# Mutating a nanobody against a VRR-NUC domain-containing protein

The target is a VRR-NUC domain-containing protein from Eubacteriales: MTAPATSHKESYYQAKILQWLKRTYPAAFIWKAAAGPYSQGGIPDICAIIDGHFYGFEVKRPEGGRLSKLQELTIQKINAAGGTAAVVSYPADCQRIIEGAIQ

The starting nanobody, numbered sequentially along its chain, is: DVQLVESGGGLVQAGGSLGLSCAASGTISSVNIMGWYRQAPGKQREMVATSTYNGVTNYADSAKGRFTISRDNAKNTVYLQMNSLKPEDTAVYYCNYLNLLAPEPGASYWGQGTQVTVSS

Every structure and effect described here comes from computational prediction rather than measurement.

## The CDR2 and CDR3 loops

The first candidate, Ala102Phe in the nanobody's CDR3, is predicted to weaken binding. Neither the starting design nor this variant settles into a reliable position on the target, so there are no contacts to explain the result. The starting design remains the incumbent, the best so far.

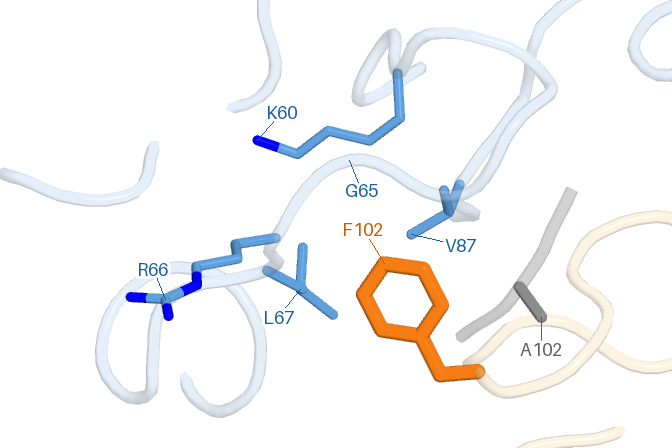
Ala102Phe near target Lys60, Leu67 and Val87, with the old side chain in gray, the new one in orange and target residues in blue. Throughout, dashed lines are the polar contacts of just the one model drawn; the description keeps to bonds found in a majority of the models.

Val56Arg, in CDR2, is predicted to strengthen binding. The nanobody now takes up a defined position, with Arg56 hydrogen bonding to the backbone of target Gly82 and Gly83. Arginine's long reach and hydrogen bond donors plausibly give it a polar foothold that valine cannot offer. This candidate becomes the incumbent.

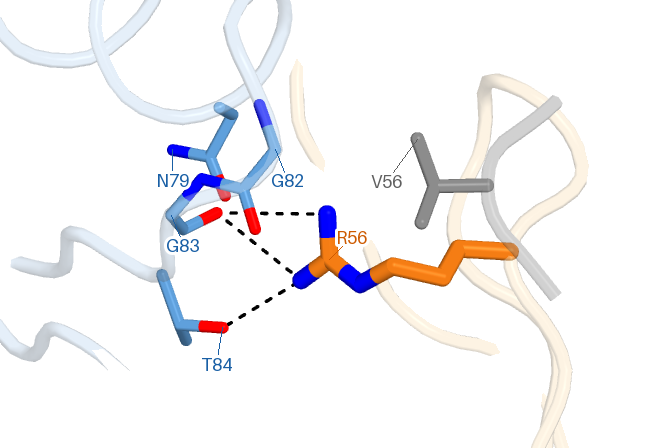
Val56Arg with target Asn79, Gly82, Gly83 and Thr84.

With Leu100Thr in CDR3, predicted affinity increases. Leucine packs against target Ala86 and Ile97, while its backbone hydrogen bonds to that of Val87 in a target strand. Threonine keeps the Ala86 and Val87 contacts but no longer reaches Ile97.

Meanwhile, the nanobody's framework residue Tyr37 gains a hydrogen bond to the backbone of target Gly100 and packs against target Gly100 and Ile102. The benefit may come from this adjusted fit more than from threonine's own contacts. Thr100 is carried forward.

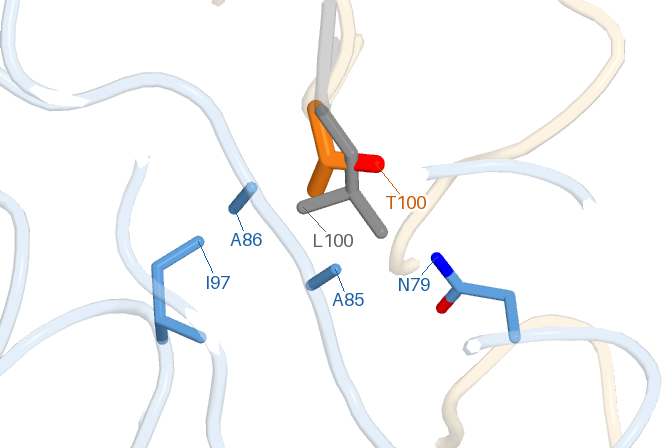
Leu100Thr with target Asn79, Ala85, Ala86 and Ile97.

## The target's helices

Leu98Glu + Ser108Thr, both in CDR3, is predicted to bind far more weakly. In the incumbent, Leu98 rests against Arg96 on a target helix, and Ser108 just grazes the same residue. Glutamate might seem a natural partner for arginine, yet the variant has no dependable binding position. The loss cannot be assigned to either mutation alone, and both are dropped.

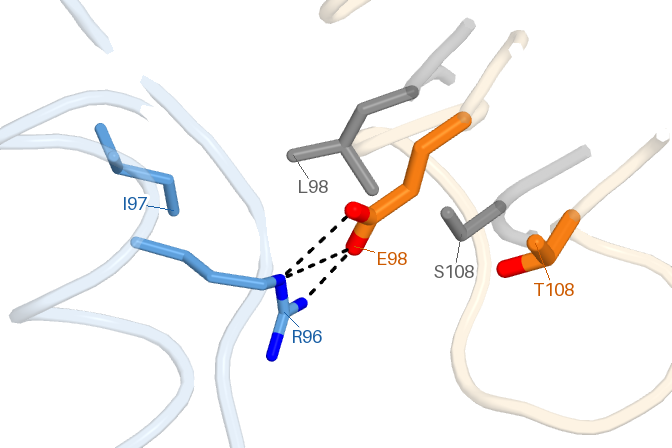
Leu98Glu + Ser108Thr beside target Arg96 and Ile97.

Val31Thr, in CDR1, leaves predicted affinity essentially unchanged. Valine lies against Gln76 and Asn79 on another target helix, whereas the similarly shaped but more polar threonine keeps only Gln76. Elsewhere, nanobody Pro105 picks up packing with target Val87 and Val88, which may offset the loss. The incumbent keeps Val31.

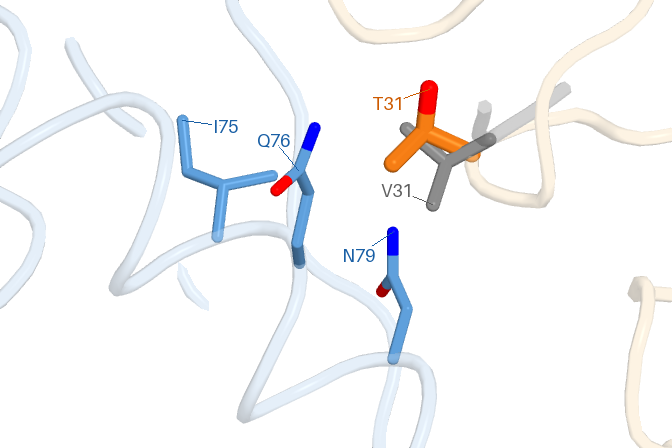
Val31Thr with target Ile75, Gln76 and Asn79.

Thr100Leu + Ser108Asp is expected to reduce affinity. Locally, both changes look attractive: leucine regains target Ile97, and Asp108 turns a glancing contact with target Arg96 into packing and a salt bridge. Nanobody Thr50 also gains a hydrogen bond to the backbone of target Gly100, and nanobody Asn58 packs against target Ile102.

However, Tyr37 loses its hold on target Gly100 and Ile102. That framework contact may be worth more than the gains combined, although the pair does not reveal which mutation displaces it. Neither is adopted.

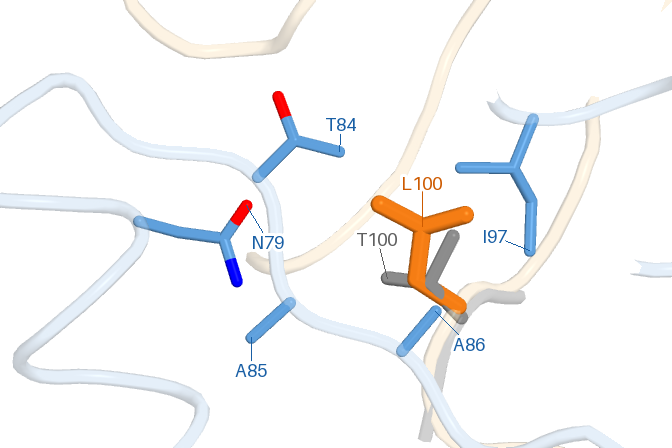
Thr100Leu with target Thr84, Ala85, Ala86 and Ile97.

Predicted affinity decreases sharply with Leu98Met + Thr100Ile. The incumbent uses these positions to meet target Arg96 and the strand at Ala86 and Val87, but the variant cannot be placed on the target with confidence. Both new side chains are hydrophobic, so that property alone seems insufficient here. The incumbent stands.

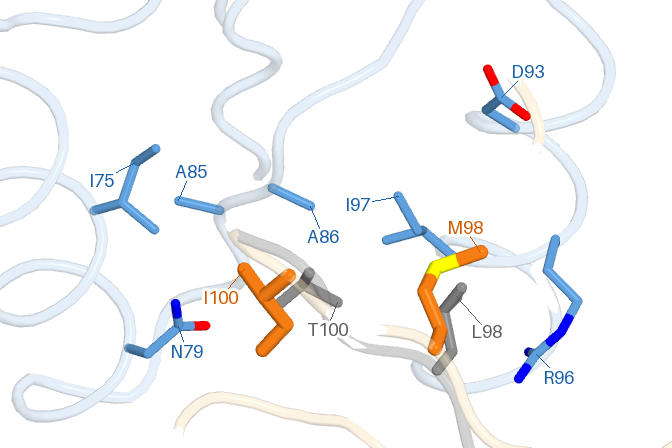
Leu98Met + Thr100Ile with target Ala85, Ala86, Arg96 and Ile97.

Val31Lys + Leu98Lys also ranks far worse, and its binding position is uncertain. Long, charged side chains replace the valine against target Gln76 and Asn79 and the leucine against target Arg96. Repulsion between Lys98 and that arginine could contribute, but the two mutations are not separated, and the pair is discarded.

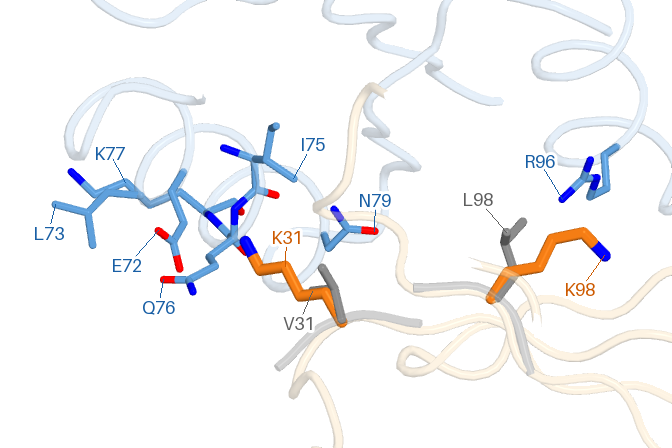
Val31Lys + Leu98Lys, laid onto the earlier design's pose, with target Gln76, Asn79 and Arg96.

Leu98Ile on its own is predicted to weaken binding greatly. Isoleucine still packs against target Arg96, as leucine does, so the contacts do not explain the drop. The two residues have the same size but branch at different points, which suggests that exact shape matters, either to the interface or to the conformation of CDR3. Leu98 stays.

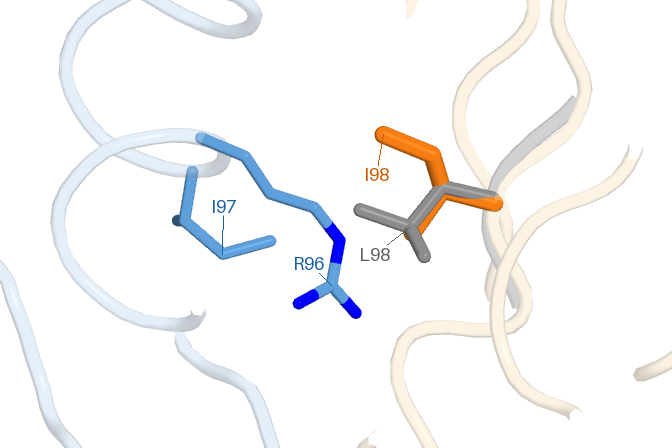
Leu98Ile beside target Arg96 and Ile97.

## The target's strands and neighboring surfaces

Arg56Thr + Pro103Ile is expected to reduce affinity substantially. In the current incumbent, Arg56 has shifted from its earlier partners to hydrogen bond with and lie against His53 in a target strand, while Pro103 in CDR3 rests on target Val87. With both replaced, no reliable arrangement emerges. Either change could be responsible, and neither is kept.

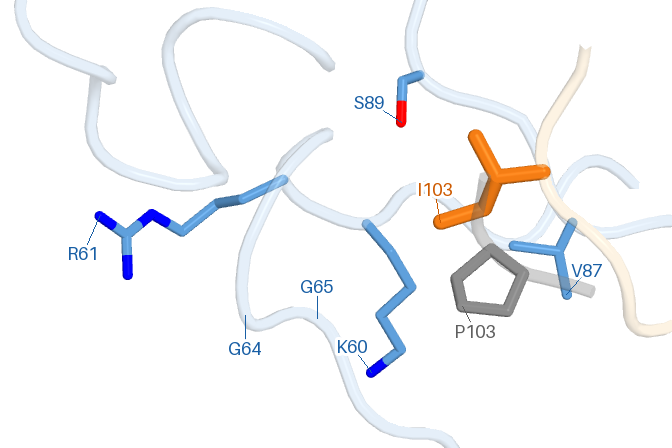
Pro103Ile with target Lys60, Gly65, Val87 and Ser89.

The Leu98Val candidate is predicted to bind much more weakly. Leucine's packing on target Arg96 gives way to a complex too uncertain to interpret. Valine is shorter and, like isoleucine, branches next to the backbone, adding to the impression that this site needs leucine's particular shape. The incumbent is unchanged.

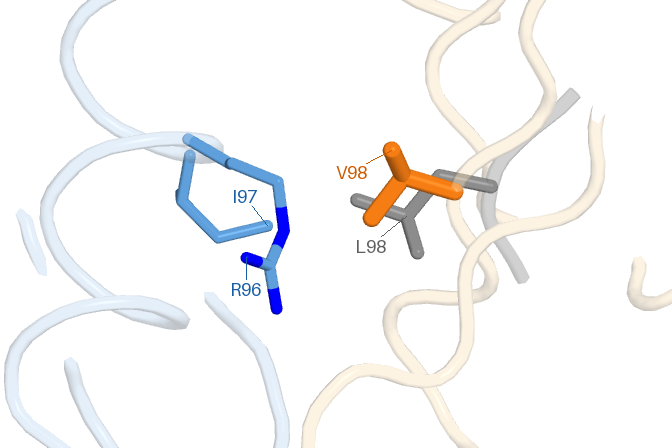
Leu98Val beside target Arg96 and Ile97.

Ala102Leu + Pro103Met is expected to enhance affinity. Leu102, like the alanine before it, only brushes target Val87. Met103 keeps proline's contact with Val87 and extends to Lys60 and Gly65 in a target loop, while nanobody Thr100 gains a hydrogen bond to the backbone of target Ala85.

A long, flexible methionine is well suited to lying along the carbon chain of a lysine. The visible gains center on position 103, but neither mutation is tested alone, so the credit belongs to the pair. Both enter the incumbent.

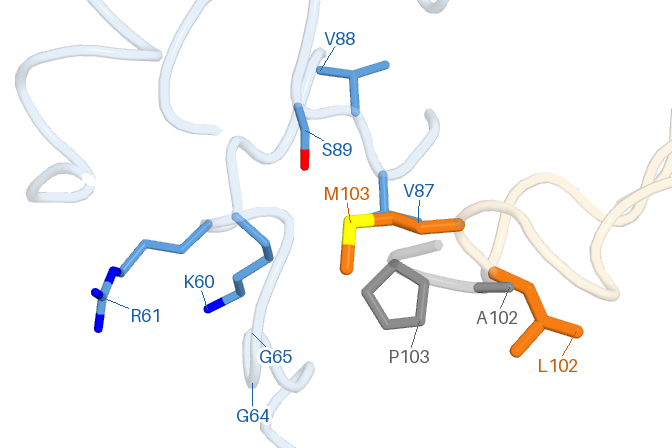
Ala102Leu + Pro103Met with target Lys60, Gly65, Val87 and Val88.

For Thr50Ile + Asn54Asp, both in CDR2, predicted affinity falls steeply. In the incumbent, Thr50 lightly touches target Gly100, and Asn54 hydrogen bonds to the backbone of target Asn79. The variant has no trustworthy binding position. If Asn54 donates that bond to a carbonyl, aspartate could not replace it, though the bulkier Ile50 may also be at fault. Both mutations are dropped.

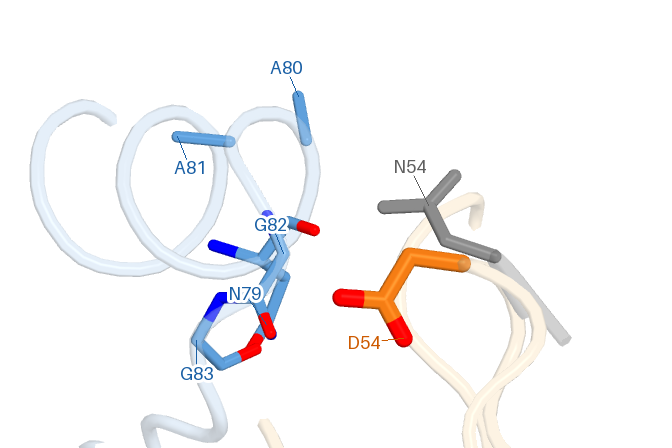
Asn54Asp, laid onto the earlier design's pose, with target Asn79, Ala80 and Gly82.

## CDR3 and CDR1 against the helices

Leu101Val, in CDR3, is predicted to weaken binding. Leucine spans a patch formed by target Leu67, in a loop, and the helical residues Glu72 and Ile75. Valine keeps Leu67 and Ile75 but loses Glu72, suggesting that the shorter side chain leaves the patch incompletely covered. Leu101 is retained.

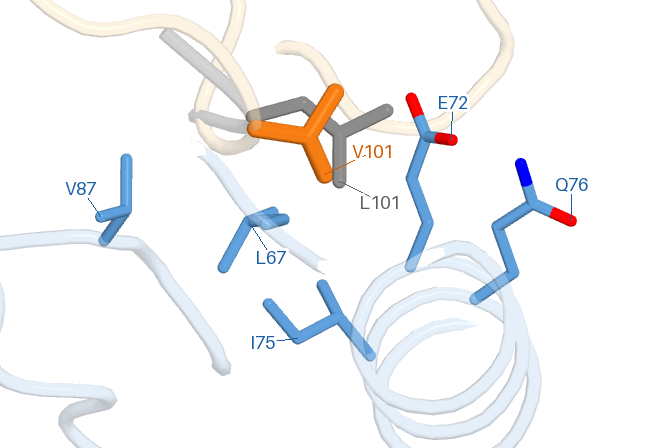
Leu101Val with target Leu67, Glu72 and Ile75.

Leu98Gln ranks far below the incumbent. Glutamine could in principle hydrogen bond to target Arg96, against which leucine packs, but the variant finds no convincing placement. Polar and nonpolar substitutes have now each fared badly as single mutations, consistent with a need for both leucine's shape and its hydrophobicity. Leucine stays.

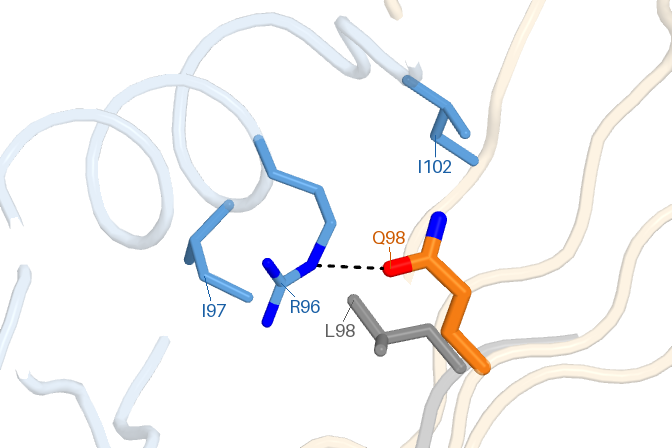
Leu98Gln with target Arg96, Ile97 and Ile102.

Leu98Met + Leu101Thr is predicted to bind far more weakly. Methionine keeps the contact with target Arg96 and adds Ile97. Thr101, however, merely skims target Leu67, Ile75 and Val87, where leucine sits firmly against Leu67, Glu72 and Ile75. A small polar residue on this largely hydrophobic patch is a plausible cost, but the poor showing of earlier substitutions at position 98 makes methionine suspect too. The pair is set aside.

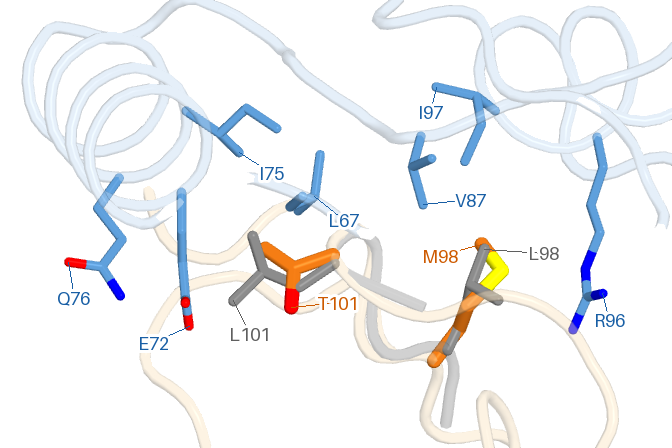
Leu98Met + Leu101Thr with target Leu67, Glu72, Ile75, Arg96 and Ile97.

Predicted affinity increases with Val31Ser + Thr100Leu. Serine trades valine's packing on target Gln76 and Asn79 for a hydrogen bond to Asn79. Leu100 gives up threonine's bond to the backbone of target Ala85, regains Ile97, and preserves the Ala86 packing and the backbone bond with Val87. Nanobody Asn54 also comes to rest on target Gly82, and Leu101 reaches target Gln76.

Unlike in the Ser108Asp combination, leucine returns here without costing Tyr37 its contacts. The preferred residue at position 100 therefore seems to depend on its surroundings. Both mutations are carried forward, with the gain credited to them jointly.

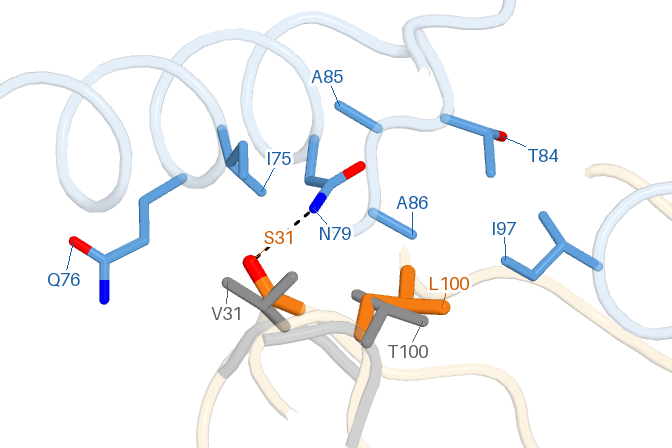
Val31Ser + Thr100Leu with target Gln76, Asn79, Ala86 and Ile97.

## CDR2 around the target's His53

Arg56Ser + Asn58Arg makes little difference to predicted affinity. Ser56 preserves a hydrogen bond to target His53 but loses arginine's packing there. Asn58 hydrogen bonds to the backbone of target Ile98 and Glu99; Arg58 keeps only the bond to Ile98, while extending its packing from Glu99 to Ile98 as well. Nanobody Asn54 adds a bond to the backbone of target Ala80. Gains and losses appear to cancel, and the incumbent remains.

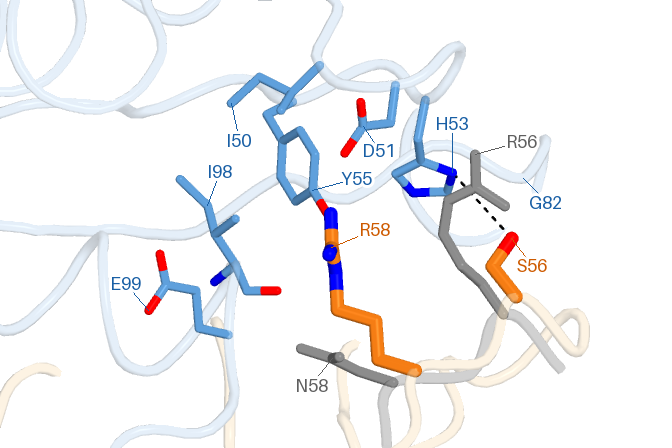
Arg56Ser + Asn58Arg with target His53, Ile98 and Glu99.

## The whole interface

The best design overall carries Val31Ser + Val56Arg + Ala102Leu + Pro103Met, with position 100 back at its original leucine. It ranks far better than the start and has a confidently predicted interface.

Its sequence is: DVQLVESGGGLVQAGGSLGLSCAASGTISSSNIMGWYRQAPGKQREMVATSTYNGRTNYADSAKGRFTISRDNAKNTVYLQMNSLKPEDTAVYYCNYLNLLLMEPGASYWGQGTQVTVSS

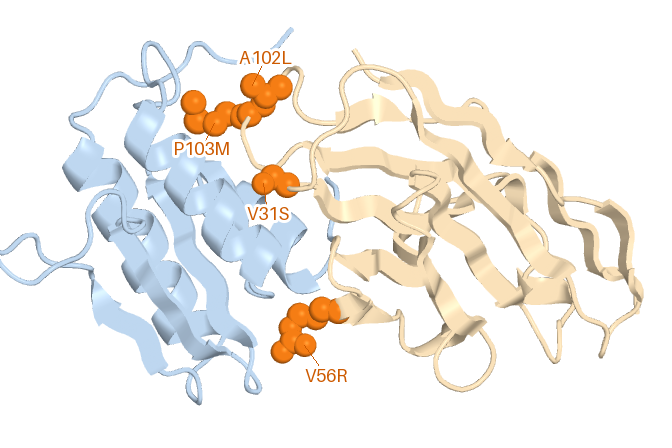
The final complex, with the target in pale blue, the nanobody in pale orange and side chains that differ from the start as orange spheres.

The predictions favor a largely hydrophobic CDR3 with closely fitting side chains. Leu98, against target Arg96, appears especially demanding, since every candidate replacing it ranks far worse. Position 101 prefers leucine's reach across target Leu67, Glu72, Ile75 and Gln76. Position 100 accepts leucine or threonine depending on context, and both pack on target Ala86 and bond to Val87 through the backbone. Met103, introduced alongside Leu102, covers target Lys60, Val87 and Val88, while nanobody Glu104 forms a salt bridge with target Arg96.

Around this core, the predictions favor polar side chains that can hydrogen bond: Ser31 to target Asn79, Arg56 to target His53, and Asn58 to the backbone of target Ile98 and Glu99. Serine and arginine together are a comparable option at positions 56 and 58. Hydrophobic support comes from nanobody Ile33 on target Ile97. The framework takes part too, with Tyr37, Arg45, Met47 and Trp110 gathered around target Gly100 and Ile102.

The changes to avoid, on these predictions, are replacing Leu98, shortening Leu101, and combining Thr50Ile with Asn54Asp or Arg56Thr with Pro103Ile. Even a new salt bridge appears to be a poor trade when it comes with the loss of Tyr37's hold on the target.